One tryptophan, the only one in the whole target sequence, sits on a helix at our binding site, with a leucine from an antibody loop resting against it. The target is the general stress protein CsbD from Emticicia, possibly just one domain of it, and the binder is an antibody Fv. The structures and binding effects we discuss are a model's educated guesses, and none is measured.

Here is the target: MNREQLKEEWKVQKSKLLKKFSVLTEDDLFFREGHKDEMLERLQLILGKNKEELIMVFDAINQKQAKA

And here is the starting design: VH: EVQLVESGGGLVQPGGSLRLSCSASGFTFNIHSMHWVRQVPGKGLVWISFTNGRGNTTAYADSVRGRFIISRDNAKNTLYLEMNNLRGEDTAVYYCARDLWGGLDWGQGTLVTVSS VL: DIQLTQSPDSLAVSLGERATINCKSSQSLFRPFLLSDQLNWYQQRPGQPPRLLIHWASTRASGVPDRFSGSGFGTDFTLTITSLQAEDVAIYYCQQDYSLPFTFGQGTKLEIK

Predicted structure:
Amino acid sequence: MNREQLKEEWKVQKSKLLKKFSVLTEDDLFFREGHKDEMLERLQLILGKNKEELIMVFDAINQKQAKA
Amino acid sequence: EVQLVESGGGLVQPGGSLRLSCSASGFTFNIHSMHWVRQVPGKGLVWISFTNGRGNTTAYADSVRGRFIISRDNAKNTLYLEMNNLRGEDTAVYYCARDLWGGLDWGQGTLVTVSS
Amino acid sequence: DIQLTQSPDSLAVSLGERATINCKSSQSLFRPFLLSDQLNWYQQRPGQPPRLLIHWASTRASGVPDRFSGSGFGTDFTLTITSLQAEDVAIYYCQQDYSLPFTFGQGTKLEIK
Repeated sequence: MNREQLKEEWKVQKSKLLKKFSVLTEDDLFFREGHKDEMLERLQLILGKNKEELIMVFDAINQKQAKA
Repeated sequence: EVQLVESGGGLVQPGGSLRLSCSASGFTFNIHSMHWVRQVPGKGLVWISFTNGRGNTTAYADSVRGRFIISRDNAKNTLYLEMNNLRGEDTAVYYCARDLWGGLDWGQGTLVTVSS
Repeated sequence: DIQLTQSPDSLAVSLGERATINCKSSQSLFRPFLLSDQLNWYQQRPGQPPRLLIHWASTRASGVPDRFSGSGFGTDFTLTITSLQAEDVAIYYCQQDYSLPFTFGQGTKLEIK
């Protein structure tokens, strides 16, 4: 998977997060290349979730894209 | 500055018990999962235990399950490892590790020697 | 459990030259929600704790010189050290944080030839 494919996949995930959580803004989901970990830590604080709970959120969002 | 400082290591006889502590500072402790990883001197790294940020989910390597208890006190920013029924094979440097979304951030380690 | 196998177990490389260390995983480490492989590299100098070099296969940790680089995906990963320096003498470990239990490669000892 190349860099452009990864950017497109993130756009889809970002859209789903913004729809699911009204408290989130575009700025909350912004990260510089190589700094996604900082954004994920910020999401934990905003959503009041530990890492494992946040992983469950992402897994649920991505299940719509996975094969049945 | 992020700091993880382990303490409580030492010499203990087989069958004995020891409690390790890890003092954390410089980050929001209660949202980070924490791990213990050990290293027998001259050998590789072996993960042994995990607890989530709330402290209500734990996991253990098979080699320590039932003998070691991981816990945390989020009010004191401290991670613990209670080690019971210690064996010679438990002799190692024990590292406290902060779970990053990408990789682990390590303390300096504390040596536990189990010998008669 | 996910097995990580490093190759070689040890290598000797001349100062200023390139060192290449491989890590192979028993299963894919790609995590869809991260859009990244959960494979990390650590350096452990004698008498020191491990130091994170590379996370998510190819992202350098803060303060790590750019002569260290990571590459690969899925099951096959590579750590490359260019312009080898004397301070690079260490044991290098790959590690997966894809699932518990976290596991490490057996380590690769790097020496100056």

Numbering runs sequentially along each chain. Antibody residues are labelled heavy or light, and unlabelled residues, like that tryptophan, W10, belong to the target. Each trial mutates the best design so far, which we call the reference.

We begin with heavy W101E + light H55Y. The tryptophan, in CDR-H3, lies against D37, L40, Q44, K51, L54 and I55 and hydrogen-bonds to Q44, while the framework histidine only grazes G34 and D37. The result is a large predicted loss, and the model cannot place the antibody reliably. Glutamate is probably a poor substitute for a broad ring among greasy side chains.

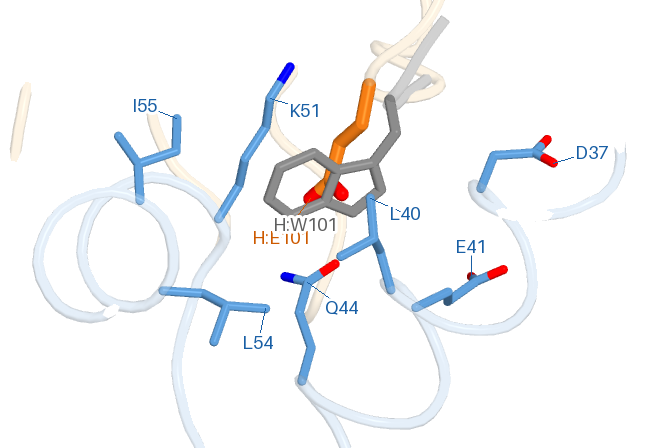
Heavy W101E, overlaid on the earlier pose near L40, Q44 and I55, with the old side chain gray, the new one orange and target residues blue. Dashes in these pictures mark polar contacts in a single prediction; a bond that most other predictions lack is treated as absent in the text.

Next comes heavy I31F + light F33G. The isoleucine touches L45 and bonds to Q44 through its backbone; the phenylalanine covers I55 and F58, its backbone bonding to K36. This pair is predicted to bind more tightly and becomes the reference. Heavy F31 adds packing against Q44, the light G33 backbone bonds to Q13, and light F30 reaches L6. Glycine may let CDR-L1 resettle, though either mutation could be responsible.

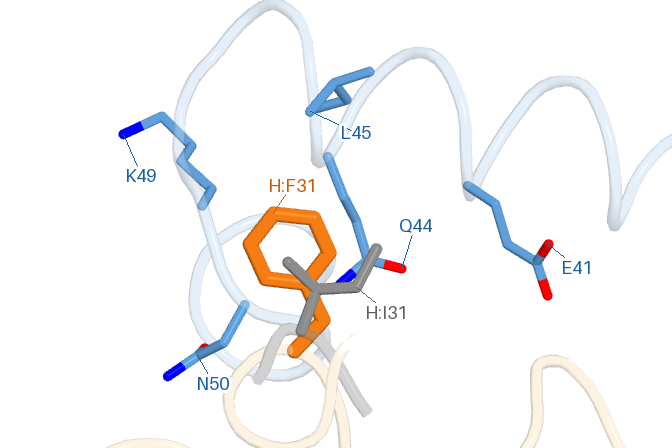
Heavy I31F beside Q44 and L45.

Now take heavy L100Q + light L35N. The heavy leucine makes a backbone hydrogen bond to K51, and the light one nestles among L6, E9, W10 and Q13. The variant ranks far worse. The K51 bond survives, but the asparagine holds only L6, suggesting that a polar side chain leaves this patch poorly filled.

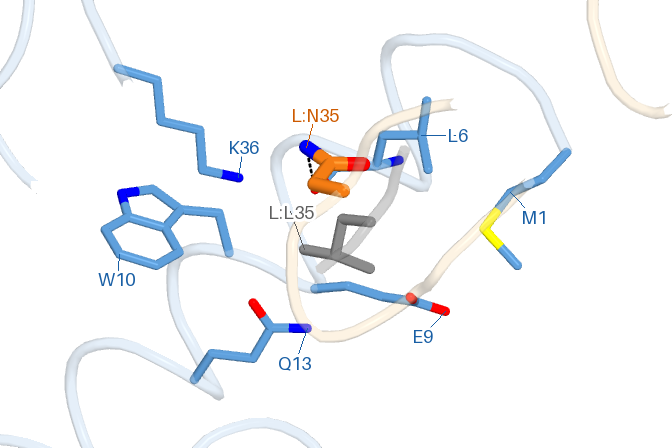
Light L35N with L6, E9, W10 and Q13.

In heavy N52D + light T59I, the asparagine brushes E52 and the threonine rests on G34. We get a predicted gain and carry both forward. The aspartate still makes little contact, and the isoleucine stays on G34, whose exposed backbone may suit a greasier neighbor. Heavy R54 also gains a bond to the G48 backbone, but these small shifts offer no clear explanation.

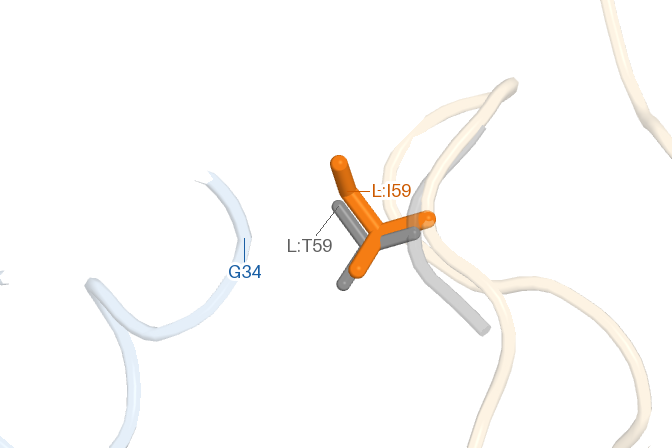
Light T59I next to G34.

Light F30G + light L34V alters CDR-L1, where the phenylalanine touches M1 and L6, and the leucine now covers I55 and F58 while its backbone bonds to K36. The combination is predicted to be strongly deleterious. No dependable pose emerges, perhaps because both side chains shrink and hydrophobic contact is lost on either side of the loop.

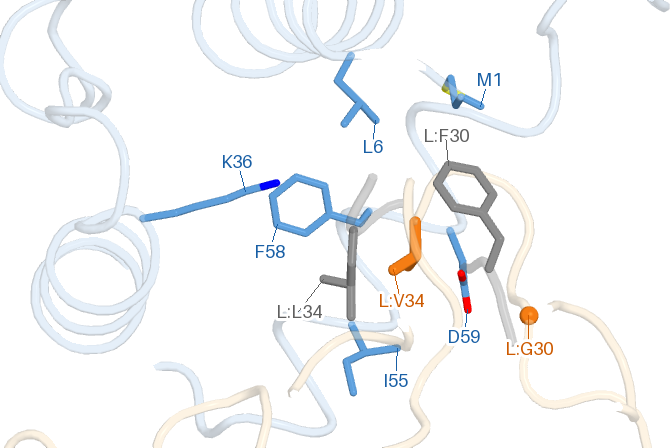
Light L34V + light F30G near M1, L6, I55 and F58.

Consider light R31Y + light G33F. The arginine forms a salt bridge with D59, and the glycine backbone bonds to Q13. This design is predicted to bind more weakly. Tyrosine offers D59 only a hydrogen bond, and the restored phenylalanine lies against D59 and N62 as light L34 leaves I55. Losing the charge pair and crowding the loop could both contribute.

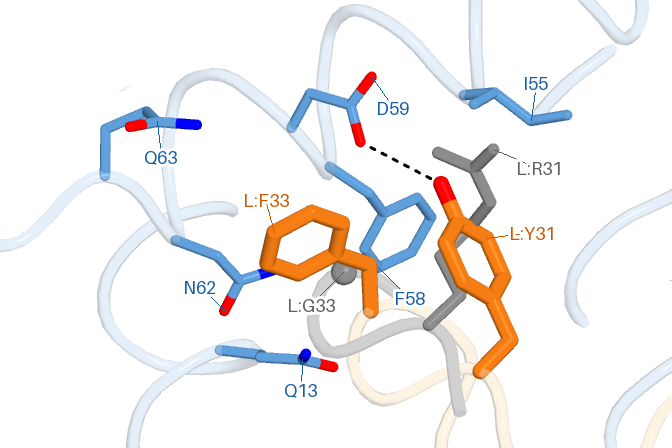
Light G33F + light R31Y around Q13, D59 and N62.

Light R31N + light L34Y replaces that same arginine at D59, along with the leucine on I55 and F58. It ranks far worse. Asparagine finds no lasting partner, and tyrosine keeps I55 and the K36 backbone bond but loses F58. The loop seems to miss its salt bridge, the leucine's fit, or both.

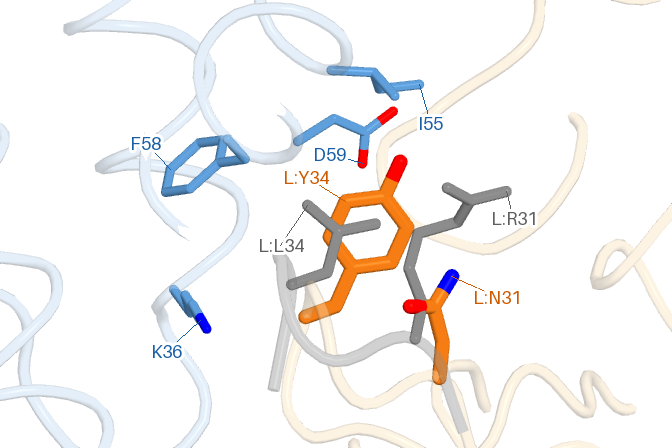
Light L34Y + light R31N near K36, I55, F58 and D59.

With heavy F31Y + heavy W101E, we change the ring on L45 and the tryptophan lying between L40, Q44 and I55. A large predicted loss follows, with no trustworthy pose. Since the glutamate recurs with a different partner and the same result, it is the likelier cause.

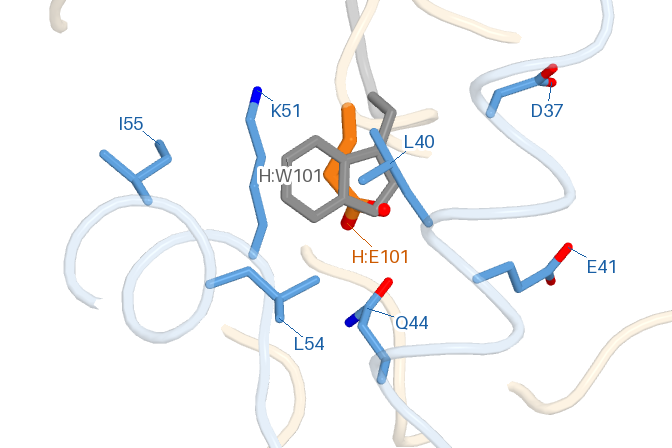
Heavy W101E among D37, L40, Q44, K51 and I55.

Heavy S33Y + heavy W101F swaps a serine that hydrogen-bonds to E52, together with that same tryptophan. This is predicted to be very harmful, and again the antibody has no settled position. Phenylalanine is smaller and lacks the ring nitrogen to bond with Q44, but the bulky tyrosine could also obstruct binding.

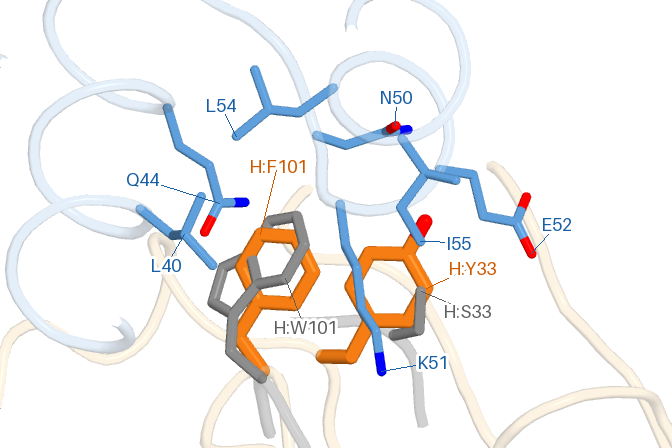
Heavy W101F + heavy S33Y near Q44, K51, E52 and I55.

Then we have heavy S33N + heavy R54E. The serine bonds to E52, and the arginine pairs with E53 and reaches the G48 backbone. The change is predicted to be roughly neutral, so the reference stays. Asparagine keeps the E52 bond, while glutamate makes no steady contact. The arginine's salt bridge may therefore be worth little, unless asparagine compensates.

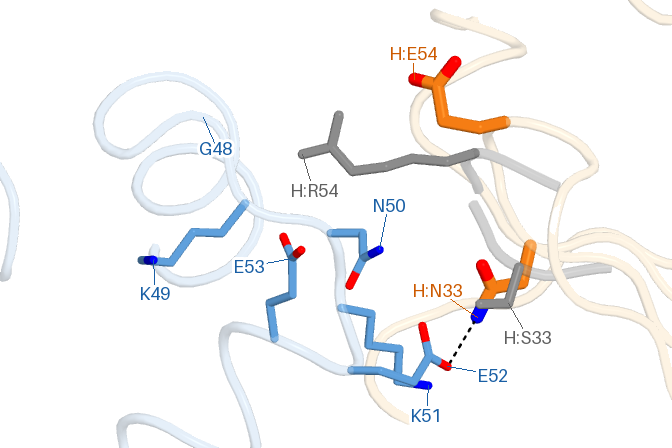
Heavy R54E + heavy S33N near G48, E52 and E53.

Heavy R54S + light W56E replaces the arginine at E53 and G48, and a CDR-L2 tryptophan lying on K36 and L40. The pair ranks worse. Serine just skims N50, and glutamate holds nothing, despite the nearby lysine. Because the previous trial tolerates losing the arginine, the missing tryptophan surface is the more plausible cause.

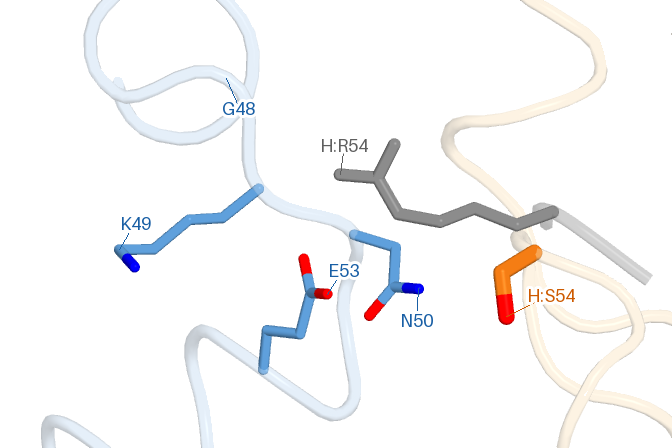
Heavy R54S near G48, N50 and E53.

Turn to heavy D99P + light I59L. The aspartate forms a salt bridge with K51, although it also sits near the like-charged E52, and the isoleucine touches G34. Here we see a predicted loss. Both new residues hardly reach the target. Proline cannot pair with lysine and may distort CDR-H3, while leucine's different branching may fit G34 less closely.

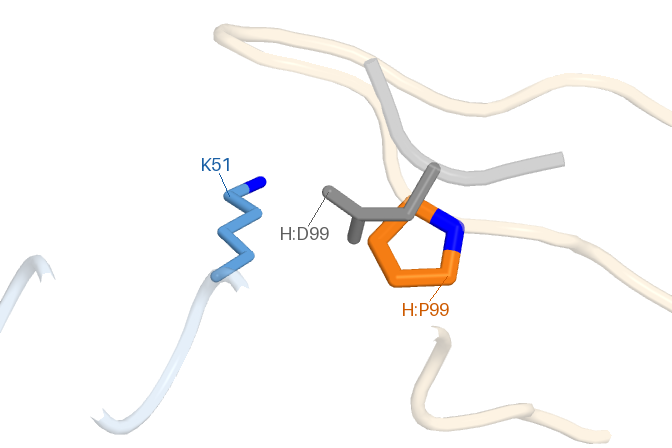
Heavy D99P beside K51.

In heavy S33G + heavy G102N, the serine bonds to E52 and the glycine makes only glancing contact with K51. This is predicted to be beneficial, giving us a new reference. Heavy G33 has no stable contact, but heavy N102 packs against D37 and hydrogen-bonds to it, and light W56 also regains D37. An amide suits that carboxylate and plausibly outweighs the lost serine bond, though neither mutation is tested alone.

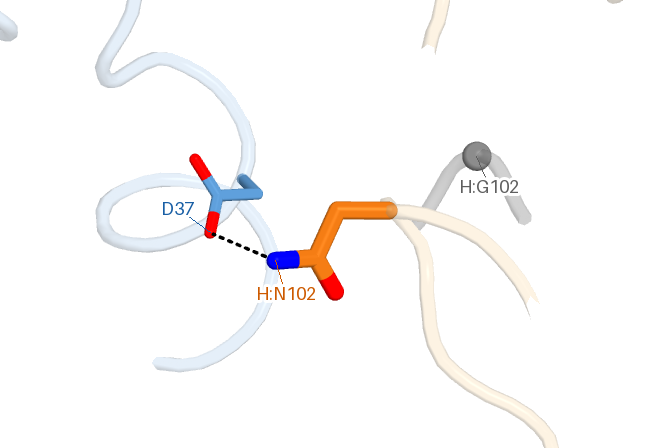
Heavy G102N beside D37.

Heavy D99E + heavy L100Y changes the residues holding K51 by salt bridge and backbone bond. The variant is predicted to bind far more weakly. Yet both links persist, and tyrosine adds hydrogen bonds to D37 and E41. Light W56 loses D37 and light I59 loses G34, so the larger residues may displace CDR-L2, but the contacts hardly explain so large a drop.

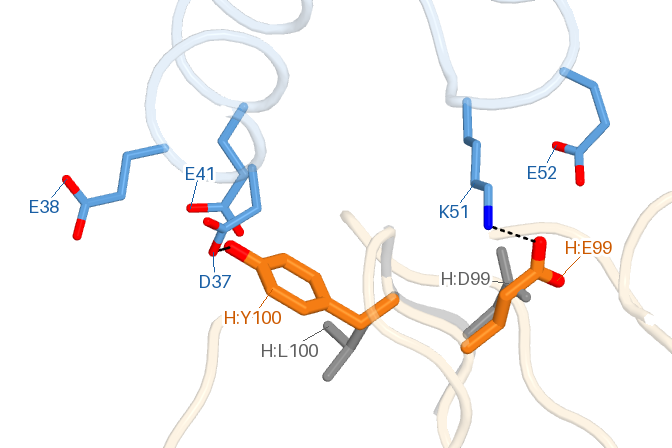
Heavy L100Y + heavy D99E with D37, E41, K51 and E52.

For light G33T + light L34F, the old backbones bond to Q13 and K36 respectively, and the leucine touches F58. The predicted loss is large. Both bonds remain, threonine reaches F58 and D59, and phenylalanine covers I55 and F58. However, light R31 loses its salt bridge to D59, hinting that extra bulk rearranges the loop at a cost.

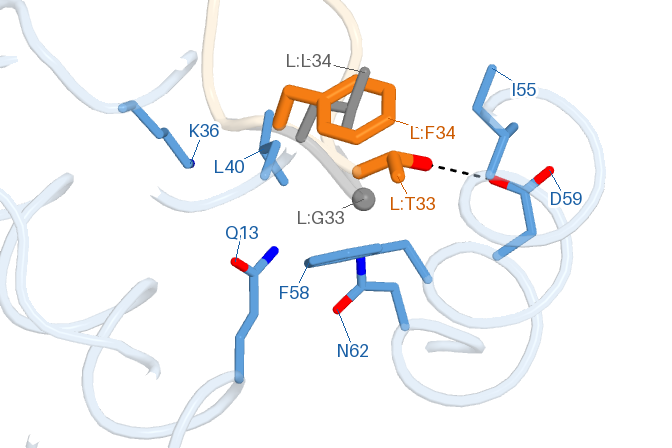
Light G33T + light L34F near Q13, I55, F58 and D59.

Heavy F50I + light L35F exchanges a ring lying against E52 and the leucine among L6, E9, W10 and Q13. This ranks far worse. Isoleucine loses E52, while the new phenylalanine keeps the leucine's neighbors, but light P32 loses its backbone bond to Q13. The ring may be too large here, though the heavy mutation could share the blame.

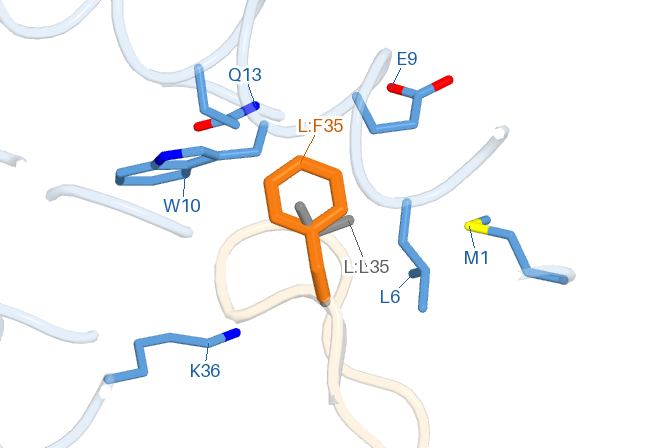
Light L35F among L6, E9, W10 and Q13.

Heavy L100Y + light L35S again replaces the leucine bonded to K51 and the one beside W10. It is predicted to be strongly harmful. Tyrosine reaches D37 and E41, but serine scarcely meets its surroundings, and light P32 and light G33 both lose Q13. Leucine probably seats this loop, although the tyrosine also appears in an earlier large predicted loss.

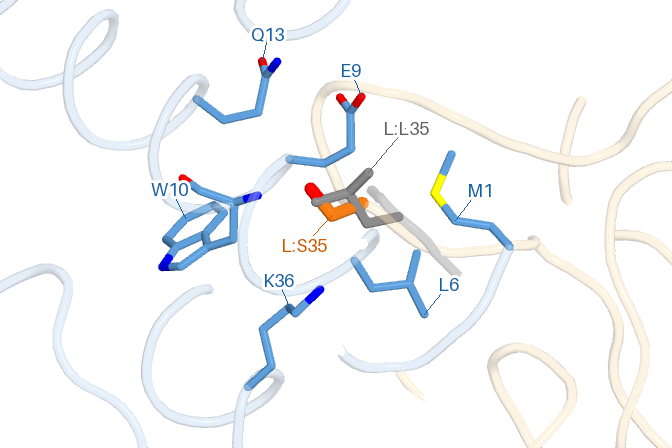
Light L35S with L6, E9, W10 and Q13.

The best design overall carries heavy I31F + S33G + N52D + G102N and light F33G + T59I. It has a confidently modelled interface and is predicted to bind far more tightly than the start.

Its sequence is: VH: EVQLVESGGGLVQPGGSLRLSCSASGFTFNFHGMHWVRQVPGKGLVWISFTDGRGNTTAYADSVRGRFIISRDNAKNTLYLEMNNLRGEDTAVYYCARDLWNGLDWGQGTLVTVSS VL: DIQLTQSPDSLAVSLGERATINCKSSQSLFRPGLLSDQLNWYQQRPGQPPRLLIHWASIRASGVPDRFSGSGFGTDFTLTITSLQAEDVAIYYCQQDYSLPFTFGQGTKLEIK

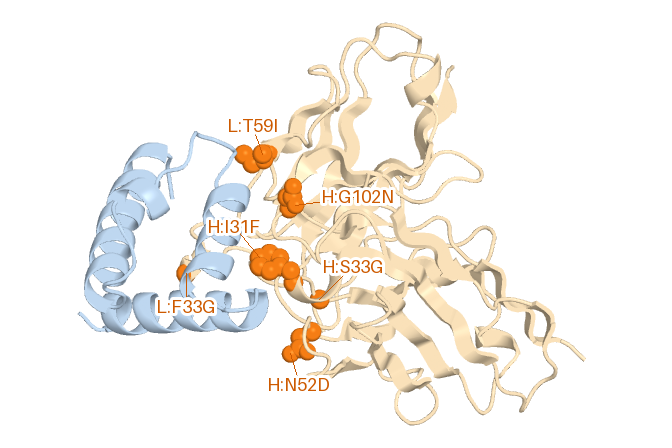
The final complex, with the target pale blue, the binder pale orange and side chains that differ from the start as orange spheres.

So what does this target want? Remembering that mutations always come in pairs here, the predictions favor tryptophan at heavy 101, spanning L40, Q44, K51, L54 and I55. Around it, they favor aspartate at heavy 99 for K51, leucine at heavy 100 and asparagine at heavy 102 for D37. The best design also has phenylalanine at heavy 31 on L45 and at heavy 50 on E52, whereas the polar contacts of heavy 33 and heavy 54 appear dispensable.

On the light chain, the predictions favor leucines at 34 and 35, against F58 and the W10 patch, with phenylalanine at 30 near L6, arginine at 31 for D59 and a compact glycine at 33. Tryptophan at light 56 covers K36, D37 and L40, and isoleucine at light 59 covers G34. They disfavor acids in place of either tryptophan, resizing the CDR-L1 leucines, and added bulk at heavy 99, heavy 100 or light 33, even when it brings new contacts.